# Designing a nanobody against phosphoribosylglycinamide formyltransferase

Target, phosphoribosylglycinamide formyltransferase: MTAAPVERLRALCLALPEVEERTSHGEPTWFAGSGRRARVFVTLSDHHHDDRLAFWCAAPGGAQERFVAEDPERYFRPPYVGHRGWLGVYLDGPAPDWRRIEGLVAQAHALVGPGG

Starting nanobody, numbered sequentially along the chain: QVQLVESGGGLVQAGGSLRLSCAASGRTSSIFTVGWFRQAPGKERESVAAIFWNGGPTHYADSVKGRFTISRDNSKNTVYLQMNSLKPEDTAVYYCAATRDFGGDGEEFYDYWGQGTQVTVSS

Computed backbone of the complex, before any changes:
């Protein structure tokens, strides 16, 4: 039995060290660290901007452009944070690539991690 | 550094309206999220509304939905809170807060704070 996409995303985020789930801009959002040093690495976008179910994640420089160019049916430049290189990932399109998503979530966590 | 200055508070009768302003100065290009918080006497400071600095979706506490509107002016470094249909329980000091990140539903996520402006709603 496959969990709903949002529950699966939540599980991937919470499996990483020092993660806290809180609401930001009306959406479930996952932070690396806590308090004033917490940094967002994933936020859900559940029909908030458009008709789609997606998440946005921090990404290394250049990754947004590469992923979007390779597969615009799965990846997009998110609004409001896209100028910072964040990557949008659809959850309601063709079967999500959960192996890739797990890697993206872990990478986002490492990029913003508590070393800041 | 970012400096935030609230204005527009005051005394108003129940059912009335006020518009609060939050003027930002300093390194404002680094602001990502602005929110309004309030603190009534004897209570914890609570989130009221939030918006991305460059515009977009808004979020409101359940107690103010449909009555309060957060907005920003593209031509100014200013965020507004329009408060309509005010009730005595809206009486509080209102604070503008900003952060370089998404911010969250608690005050601990915000780096910069104004000094606050008093709103008093009388019957």
């Amino acid at each position: 039995m496959t969990a709903a996409p949002v529950e699966r995303l939540r599980a991937l985020c919470l499996a990483l060290p020092e993660v806290e789930e809180r609401t930001s801009h009306g959406e479930p959002t996952w932070f690396a660290g806590s308090g004033r040093r917490a940094r967002v690495f994933v936020t859900l976008s559940d029909h908030h901007h458009d008709d789609r179910l997606a998440f946005w994640c921090a990404a290394p420089g250049g990754a947004q452009e590469r992923f979007v160019a390779e597969d615009p049916e799965r990846y997009f430049r998110p609004p409001y944070v896209g100028h910072r290189g964040w990557l949008g990932v659809y959850l309601d399109g063709p079967a999500p690539d959960w192996r890739r998503i797990e890697g993206l979530v872990a990478q986002a966590h490492a990029l913003v991690g508590p070393g800041g | 550094q970012v400096q935030l200055v609230e204005s527009g508070g005051g005394l108003v009768q129940a059912g009335g309206s006020l518009r609060l302003s939050c003027a930002a100065s300093g390194r404002t290009s680094s602001i990502f999220t602005v929110g309004w918080f309030r603190q009534a006497p004897g209570k914890e400071r609570e989130s009221v509304a939030a918006i991305f600095w460059n515009g977009g979706p808004t979020h409101y506490a359940d107690s103010v939905k449909g009555r309060f509107t957060i907005s920003r002016d593209n031509s100014k470094n200013t965020v507004y809170l329009q408060m309509n249909s005010l009730k005595p329980e809206d009486t509080a000091v209102y604070y503008c807060a900003a952060t370089r990140d998404f911010g969250g539903d608690g005050e601990e996520f915000y780096d910069y704070w104004g000094q606050g402006t008093q709103v008093t709603v009388s019957s």

All structures and outcomes here are computed predictions, not laboratory measurements.

## The CDR2 and CDR3 loops

Problem: Should Phe102Glu, in the binder's CDR3, be considered a downgrade from the starting design?

Solution: Yes, a predicted downgrade. Neither version settles into a reliable pose, so contacts cannot explain it. The start remains the working design, which changes only when a round improves on it.

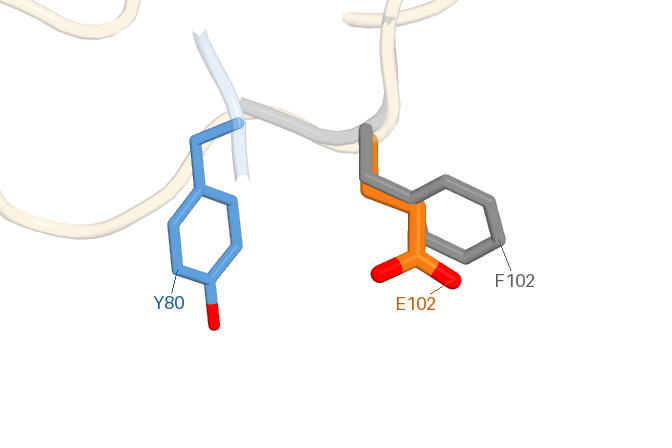
Phe102Glu near target Tyr80, with the old binder laid onto the new pose (old side chain gray, new one orange, target residues blue). Only one of the repeated predictions is pictured each time, with dashes for its possible hydrogen bonds; the discussion ignores those that don't recur across predictions.

Problem: Suppose Phe102Leu and Glu108Tyr, both in CDR3, were present. Would this be a poorer binder?

Solution: Yes, it is predicted to be poorer. Its placement on the target remains uncertain, and neither substitution can be singled out.

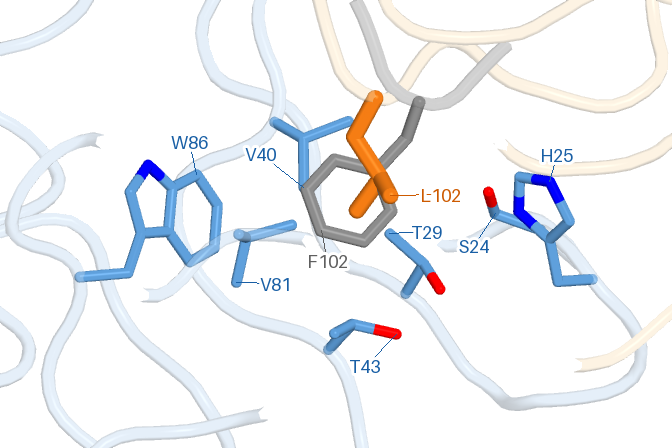
Phe102Leu with target Val40, Thr43, Val81 and Trp86.

Problem: Is Phe52Tyr in CDR2 worth making?

Solution: Probably not here; binding is predicted to fall. With no dependable pose, the added hydroxyl's role cannot be read.

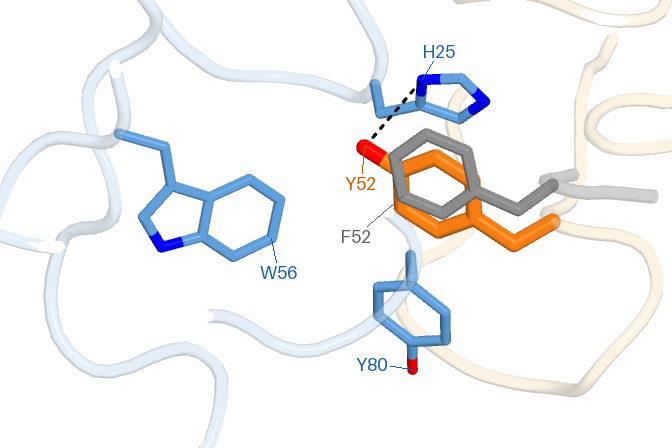
Phe52Tyr with target His25, Trp56 and Tyr80.

Problem: What is Arg100Thr in CDR3 likely to do to binding?

Solution: Enhance it, according to the prediction. A credible pose emerges, with Thr100 grazing target Arg84. Removing a long, positive side chain near another arginine may relieve repulsion or crowding. This becomes the working design.

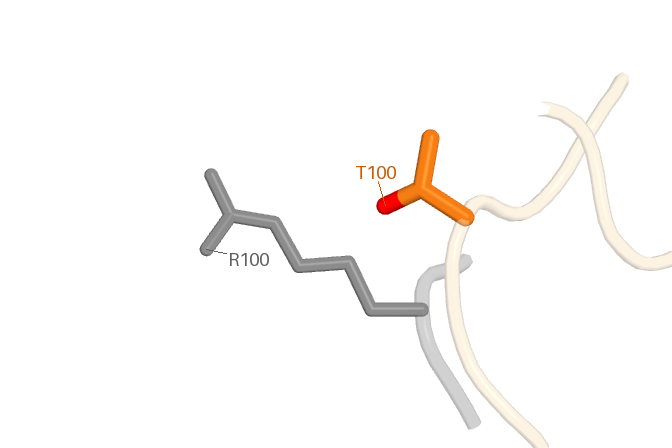
Arg100Thr, with no target residue close enough to draw.

Problem: True or false: with Phe52Tyr, Thr58Ser, Phe102Leu and Gly106Glu, the binder no longer binds as well as the working design.

Solution: False; it is predicted to bind far better, and all four are carried forward. Tyr52 adds target His49 to the His25 and Tyr80 that phenylalanine already contacted. Leu102 gives up Thr43 but stays against the target's hydrophobic Val40, Val81 and Trp86. Glu106 forms a salt bridge with target Arg22, where glycine had no lasting contact, while Ser58 loses a faint touch on His48. Elsewhere, the binder's Gly55 backbone gains a hydrogen bond to Tyr80, and its Glu108 settles against Gly35.

No single substitution can claim the gain. Two of them appeared in earlier losing rounds, so their value may depend on the surrounding sequence.

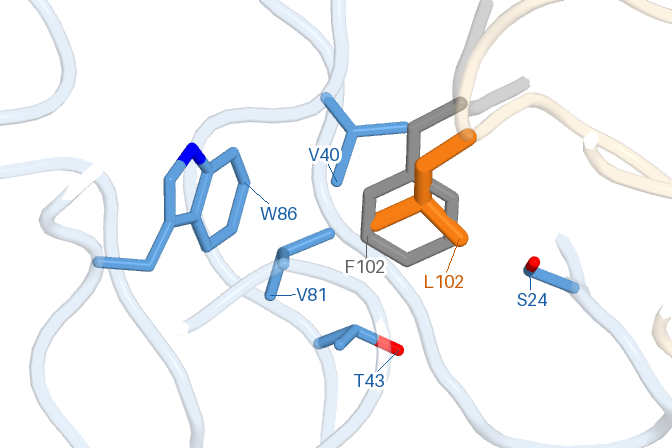
Phe102Leu with target Ser24, Val40, Thr43, Val81 and Trp86.

## Around the target's His25

Problem: Would Thr33Asp, Gly56Ile, Gly103Val and Phe109Ser together be a downgrade?

Solution: Yes, a large predicted downgrade, with no reliable pose left. In the working design, Thr33 in CDR1 hydrogen-bonds to target His25, Gly56 brushes Tyr80, the Gly103 backbone bonds to Ser24, and Phe109 rests on Arg22 and Phe31. With so much disturbed, the cause is unclear.

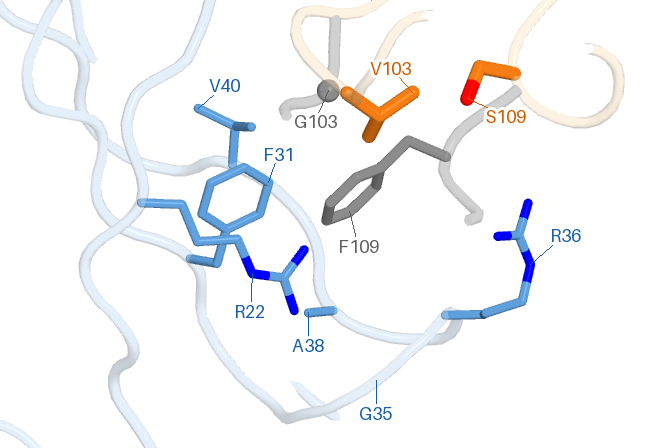
Gly103Val and Phe109Ser with target Arg22, Phe31 and Val40.

Problem: Suppose only Thr33Val were present. Would the binder become poorer?

Solution: Yes, far poorer in the prediction, and its pose becomes uncertain. Threonine both rests against target His25 and hydrogen-bonds to it. Valine has nearly the same shape but a methyl in place of the hydroxyl, which suggests that the hydrogen bond matters greatly.

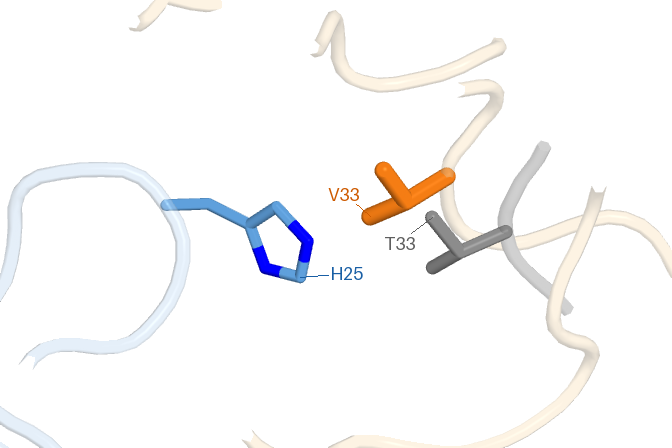
Thr33Val beside target His25.

Problem: Are Thr100Gly and Asp105Thr worth making?

Solution: Probably not; binding is predicted to fall sharply, and no trustworthy pose remains. Thr100 only skims target Arg84, whereas Asp105 hydrogen-bonds to Thr23, including a backbone-to-backbone bond, and to the backbone of His25 and Gly26. A carboxylate suits backbone NH groups, so its loss is the likelier cause, though glycine could also loosen CDR3.

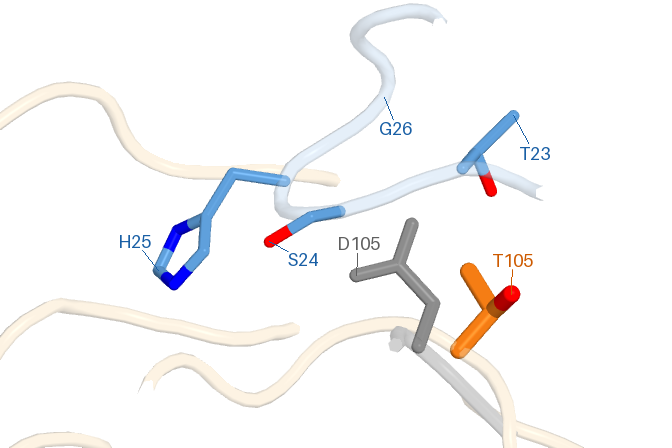
Asp105Thr, laid onto the earlier pose, with target Thr23, Ser24, His25 and Gly26.

Problem: What are Gly103Val and Tyr110Trp likely to do to binding?

Solution: Likely nothing, by prediction, so neither is kept. Val103 preserves the hydrogen bond to target Ser24, which uses the binder's backbone. Trp110 loses only tyrosine's marginal contact with Arg36. Gly103Val therefore seems an unlikely cause of the earlier collapse that included it.

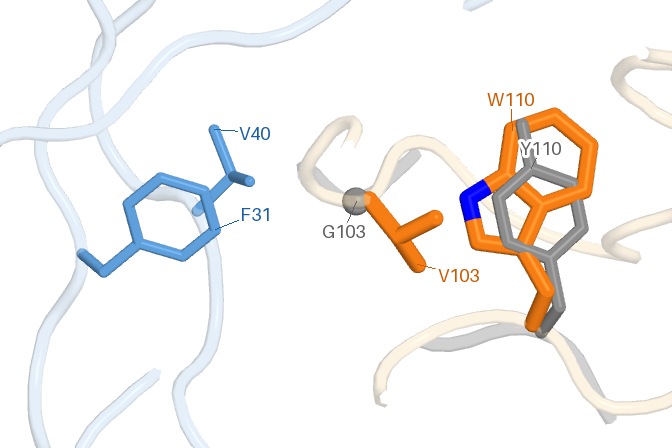
Gly103Val and Tyr110Trp with target Phe31 and Val40.

Problem: True or false: with Tyr52Phe and Asp105Glu, the binder no longer binds as well.

Solution: True; it is predicted to bind much less well. Glu105 still bonds to the target's His25 and Gly26 backbone but loses its hydrogen bonds with Thr23 and its packing on His25. Phe52 loses His49, binder Pro57 leaves His48 and His49, and the bond from Gly55 to Tyr80 disappears. Glutamate may be too long for this site despite its matching charge, though Tyr52Phe could share the blame.

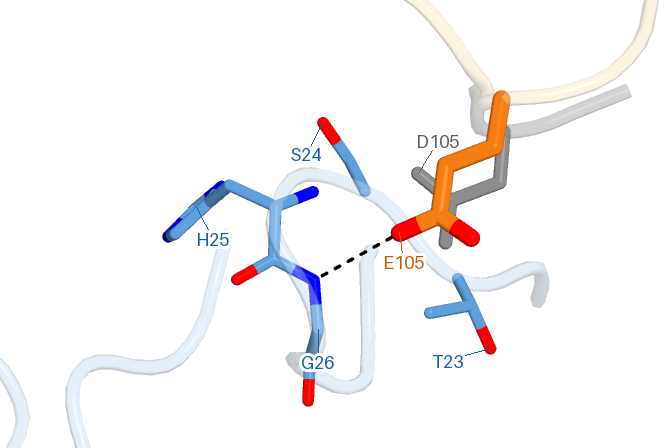
Asp105Glu with target Thr23, Ser24, His25 and Gly26.

## The Tyr80 and Arg84 side

Problem: Should Phe32Tyr with Gly55Ile be considered a downgrade?

Solution: Yes, a steep one in the prediction. Phe32 in CDR1 packs against target Tyr80 and Val81, but Tyr32 only grazes them and Arg84. Ile55 trades glycine's backbone hydrogen bond to Tyr80 for packing. Binder Ser58 gains a hydrogen bond to His25, but Pro57 loses His48 and His49, and Glu108 loses its backbone bond to Arg36. Added bulk at either position may shift the binder.

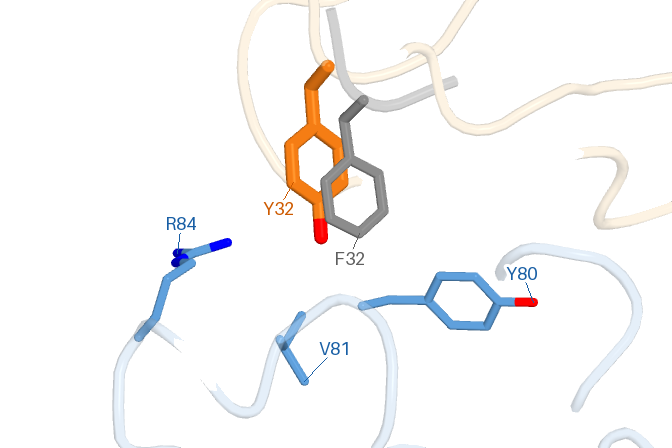
Phe32Tyr with target Tyr80, Val81 and Arg84.

Problem: Suppose Asp101Gly and Gly103Lys were present. Would this be a poorer binder?

Solution: No, it is predicted to be about as good, and the working design stands. Gly101 gives up aspartate's salt bridge with target Arg84, Lys103 keeps the backbone bond to Ser24, and binder Phe109 picks up Arg36. The salt bridge may be dispensable, or its loss may be offset.

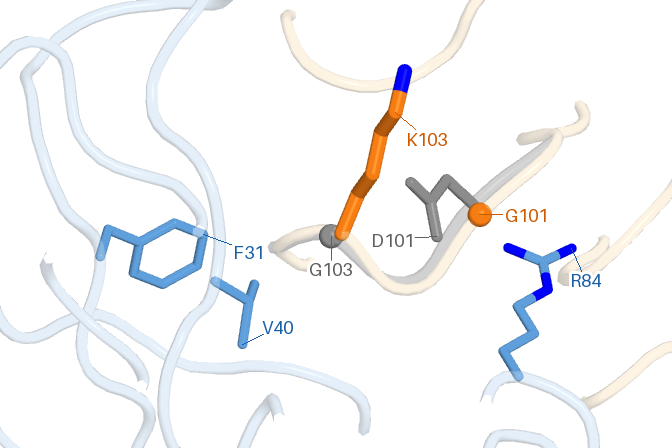
Asp101Gly and Gly103Lys with target Phe31, Val40 and Arg84.

Problem: Is it worth combining Tyr52Ile, Pro57Phe, Leu102Phe and Asp105Leu?

Solution: Probably not; predicted binding drops heavily, and the binder cannot be placed with confidence. All four original residues contact the target. Leucine cannot supply Asp105's side-chain hydrogen bonds, and CDR2 changes shape where it meets target His48, His49 and Tyr80. Phe102 was compatible with a pose earlier, so it is a weaker suspect.

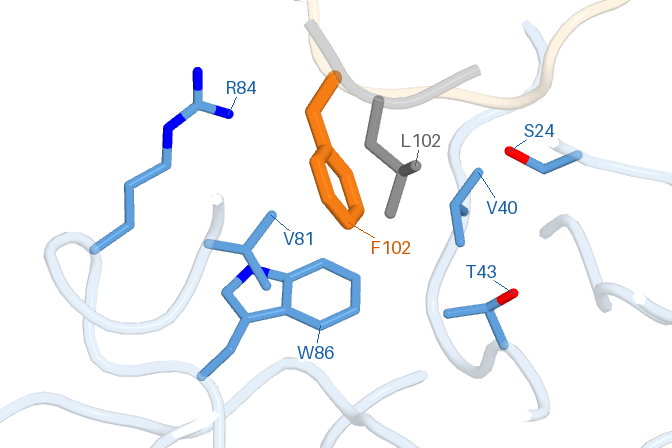
Leu102Phe, laid onto the earlier pose, with target Val40, Thr43, Val81 and Trp86.

Problem: What are Tyr52His, Pro57Val, Asp101Ala and Phe109Ile likely to do to binding?

Solution: Diminish it greatly, the prediction says, leaving no clear pose. Losing the salt bridge to target Arg84 was tolerated before, which points toward the other changes: Tyr52 and Pro57 at the target's histidines, or Phe109 at Arg22 and Phe31.

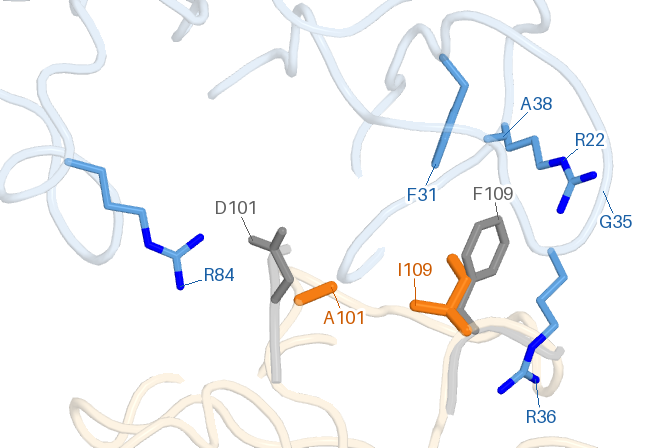
Phe109Ile and Asp101Ala, laid onto the earlier pose, with target Arg22, Phe31 and Arg84.

Problem: True or false: with Tyr52Phe, Ser58Thr, Thr100Lys and Glu107Pro, the binder no longer binds as well.

Solution: True; predicted binding is far weaker. Phe52 loses target His49, and Lys100 lacks threonine's light touch on Arg84. Positions 58 and 107 have no stable contact before or after. These small differences hardly explain the drop; restoring a positive charge at 100 or constraining CDR3 with proline might.

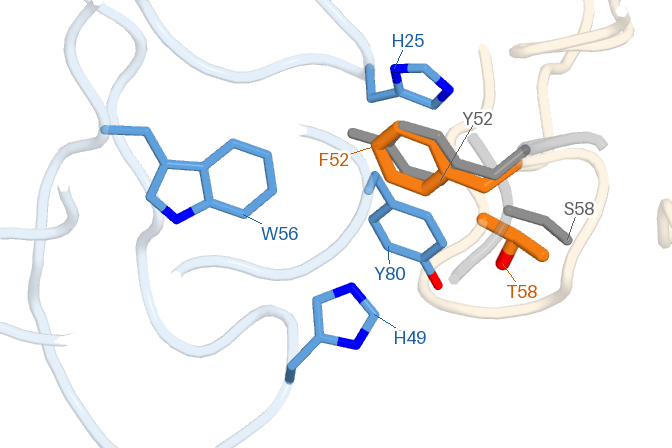
Tyr52Phe and Ser58Thr with target His25, His49, Trp56 and Tyr80.

Problem: Would Thr33Ser, Tyr52Phe, Thr99Pro and Glu106Gly be a downgrade?

Solution: Yes, a predicted downgrade, though the pose survives. Ser33 keeps the hydrogen bond to target His25 but not the packing, consistent with the hydroxyl being the more important feature. Phe52 retains all of tyrosine's partners this time, and position 99 stays out of contact. Gly106 forfeits the salt bridge with Arg22, and binder Glu108 leaves Gly35; both losses may contribute.

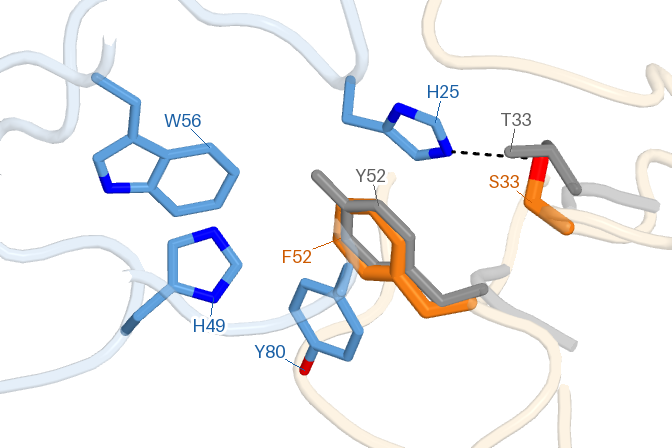
Tyr52Phe and Thr33Ser with target His25, His49, Trp56 and Tyr80.

## Binder positions 59 and 109

Problem: Suppose Gly56Leu, Pro57Leu, His59Ala and Phe109Gln were present. Would the binder become poorer?

Solution: Yes, much poorer by prediction, with no dependable pose. Three substitutions reshape the CDR2 stretch facing target Tyr80, His48, His49, His25 and Gly26, while the fourth removes the ring lying on Arg22 and Phe31. Their effects cannot be separated.

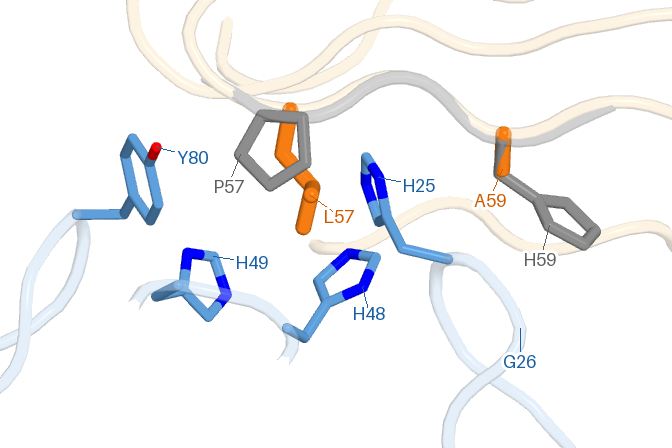
Pro57Leu and His59Ala, laid onto the earlier pose, with target His25, Gly26, His48 and His49.

Problem: Are His59Asn and Thr99Gln worth making?

Solution: Probably, yes. A gain in binding is predicted, and both join the working design. Asn59 stays against target His25 but loses histidine's contact with Gly26, and position 99 has no steady partner either way. Target Arg36 also loses its backbone bond with binder Glu108 and its salt bridge with binder Asp111. The contacts do not explain this gain.

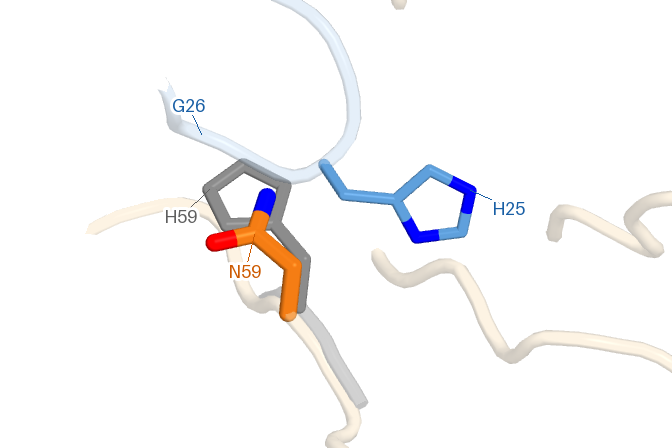
His59Asn with target His25 and Gly26.

Problem: What are Gly104Arg and Phe109Leu likely to do to binding?

Solution: Likely diminish it sharply; the prediction no longer yields a reliable pose. Gly104 lies just against target Thr23, Ser24 and Phe31, where arginine may not fit. Leucine also lacks the flat ring that Phe109 presents to Arg22 and Phe31. Either change could be responsible.

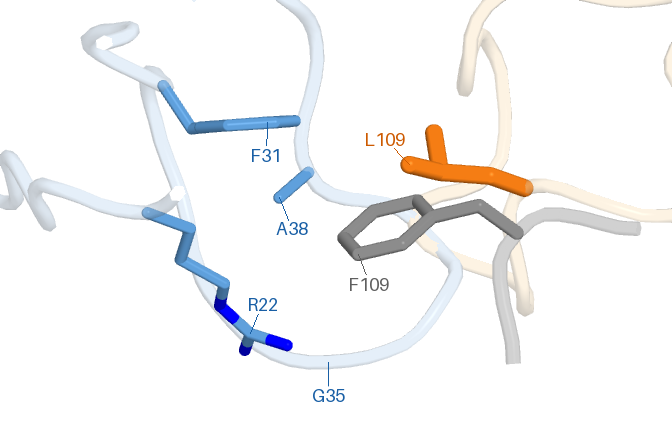
Phe109Leu with target Arg22, Phe31, Gly35 and Ala38.

## What the target wants

The best design overall carries Phe52Tyr, Thr58Ser, His59Asn, Thr99Gln, Arg100Thr, Phe102Leu and Gly106Glu. It has a confidently modelled interface and is predicted to bind far better than the start.

Final sequence: QVQLVESGGGLVQAGGSLRLSCAASGRTSSIFTVGWFRQAPGKERESVAAIYWNGGPSNYADSVKGRFTISRDNSKNTVYLQMNSLKPEDTAVYYCAAQTDLGGDEEEFYDYWGQGTQVTVSS

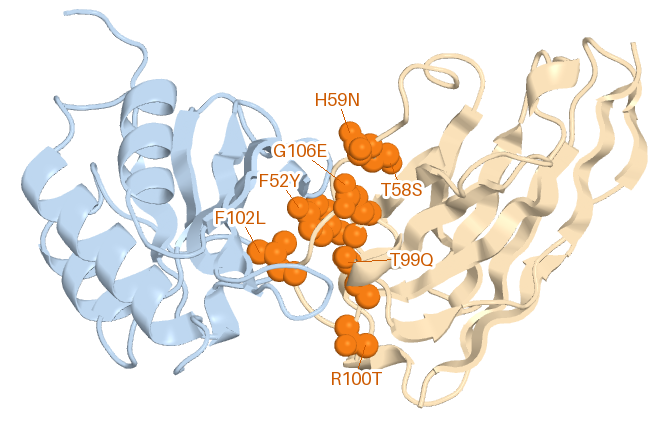
The final complex, with the target pale blue, the binder pale orange and the side chains changed from the start as orange spheres.

The predictions favor precise polar contacts along the target's Thr23 to Gly26 stretch: a small hydroxyl-bearing side chain at binder position 33, preferably threonine, and aspartate at 105. Asn59 also rests on His25. Position 103 bonds through its backbone and appears to tolerate valine or lysine.

Around these, the predictions favor Phe32 against target Tyr80 and Val81, Tyr52 against His25, His49 and Tyr80, Pro57 against His48 and His49, and a hydrophobic residue such as Leu102 against Val40, Val81 and Trp86. Target Arg22 pairs with the binder's acidic Glu106 and Glu108 and, along with Phe31, supports the ring of Phe109. The salt bridge from Asp101 to target Arg84 seems less essential.

The best-isolated warnings are against valine at binder position 33 and arginine at 100. Predicted binding also falls sharply in every variant that replaces Asp105, Pro57 or Phe109, or enlarges Gly55, Gly56 or Gly104. Those substitutions always come with others, so the predictions favor leaving these residues alone without establishing that each is indispensable.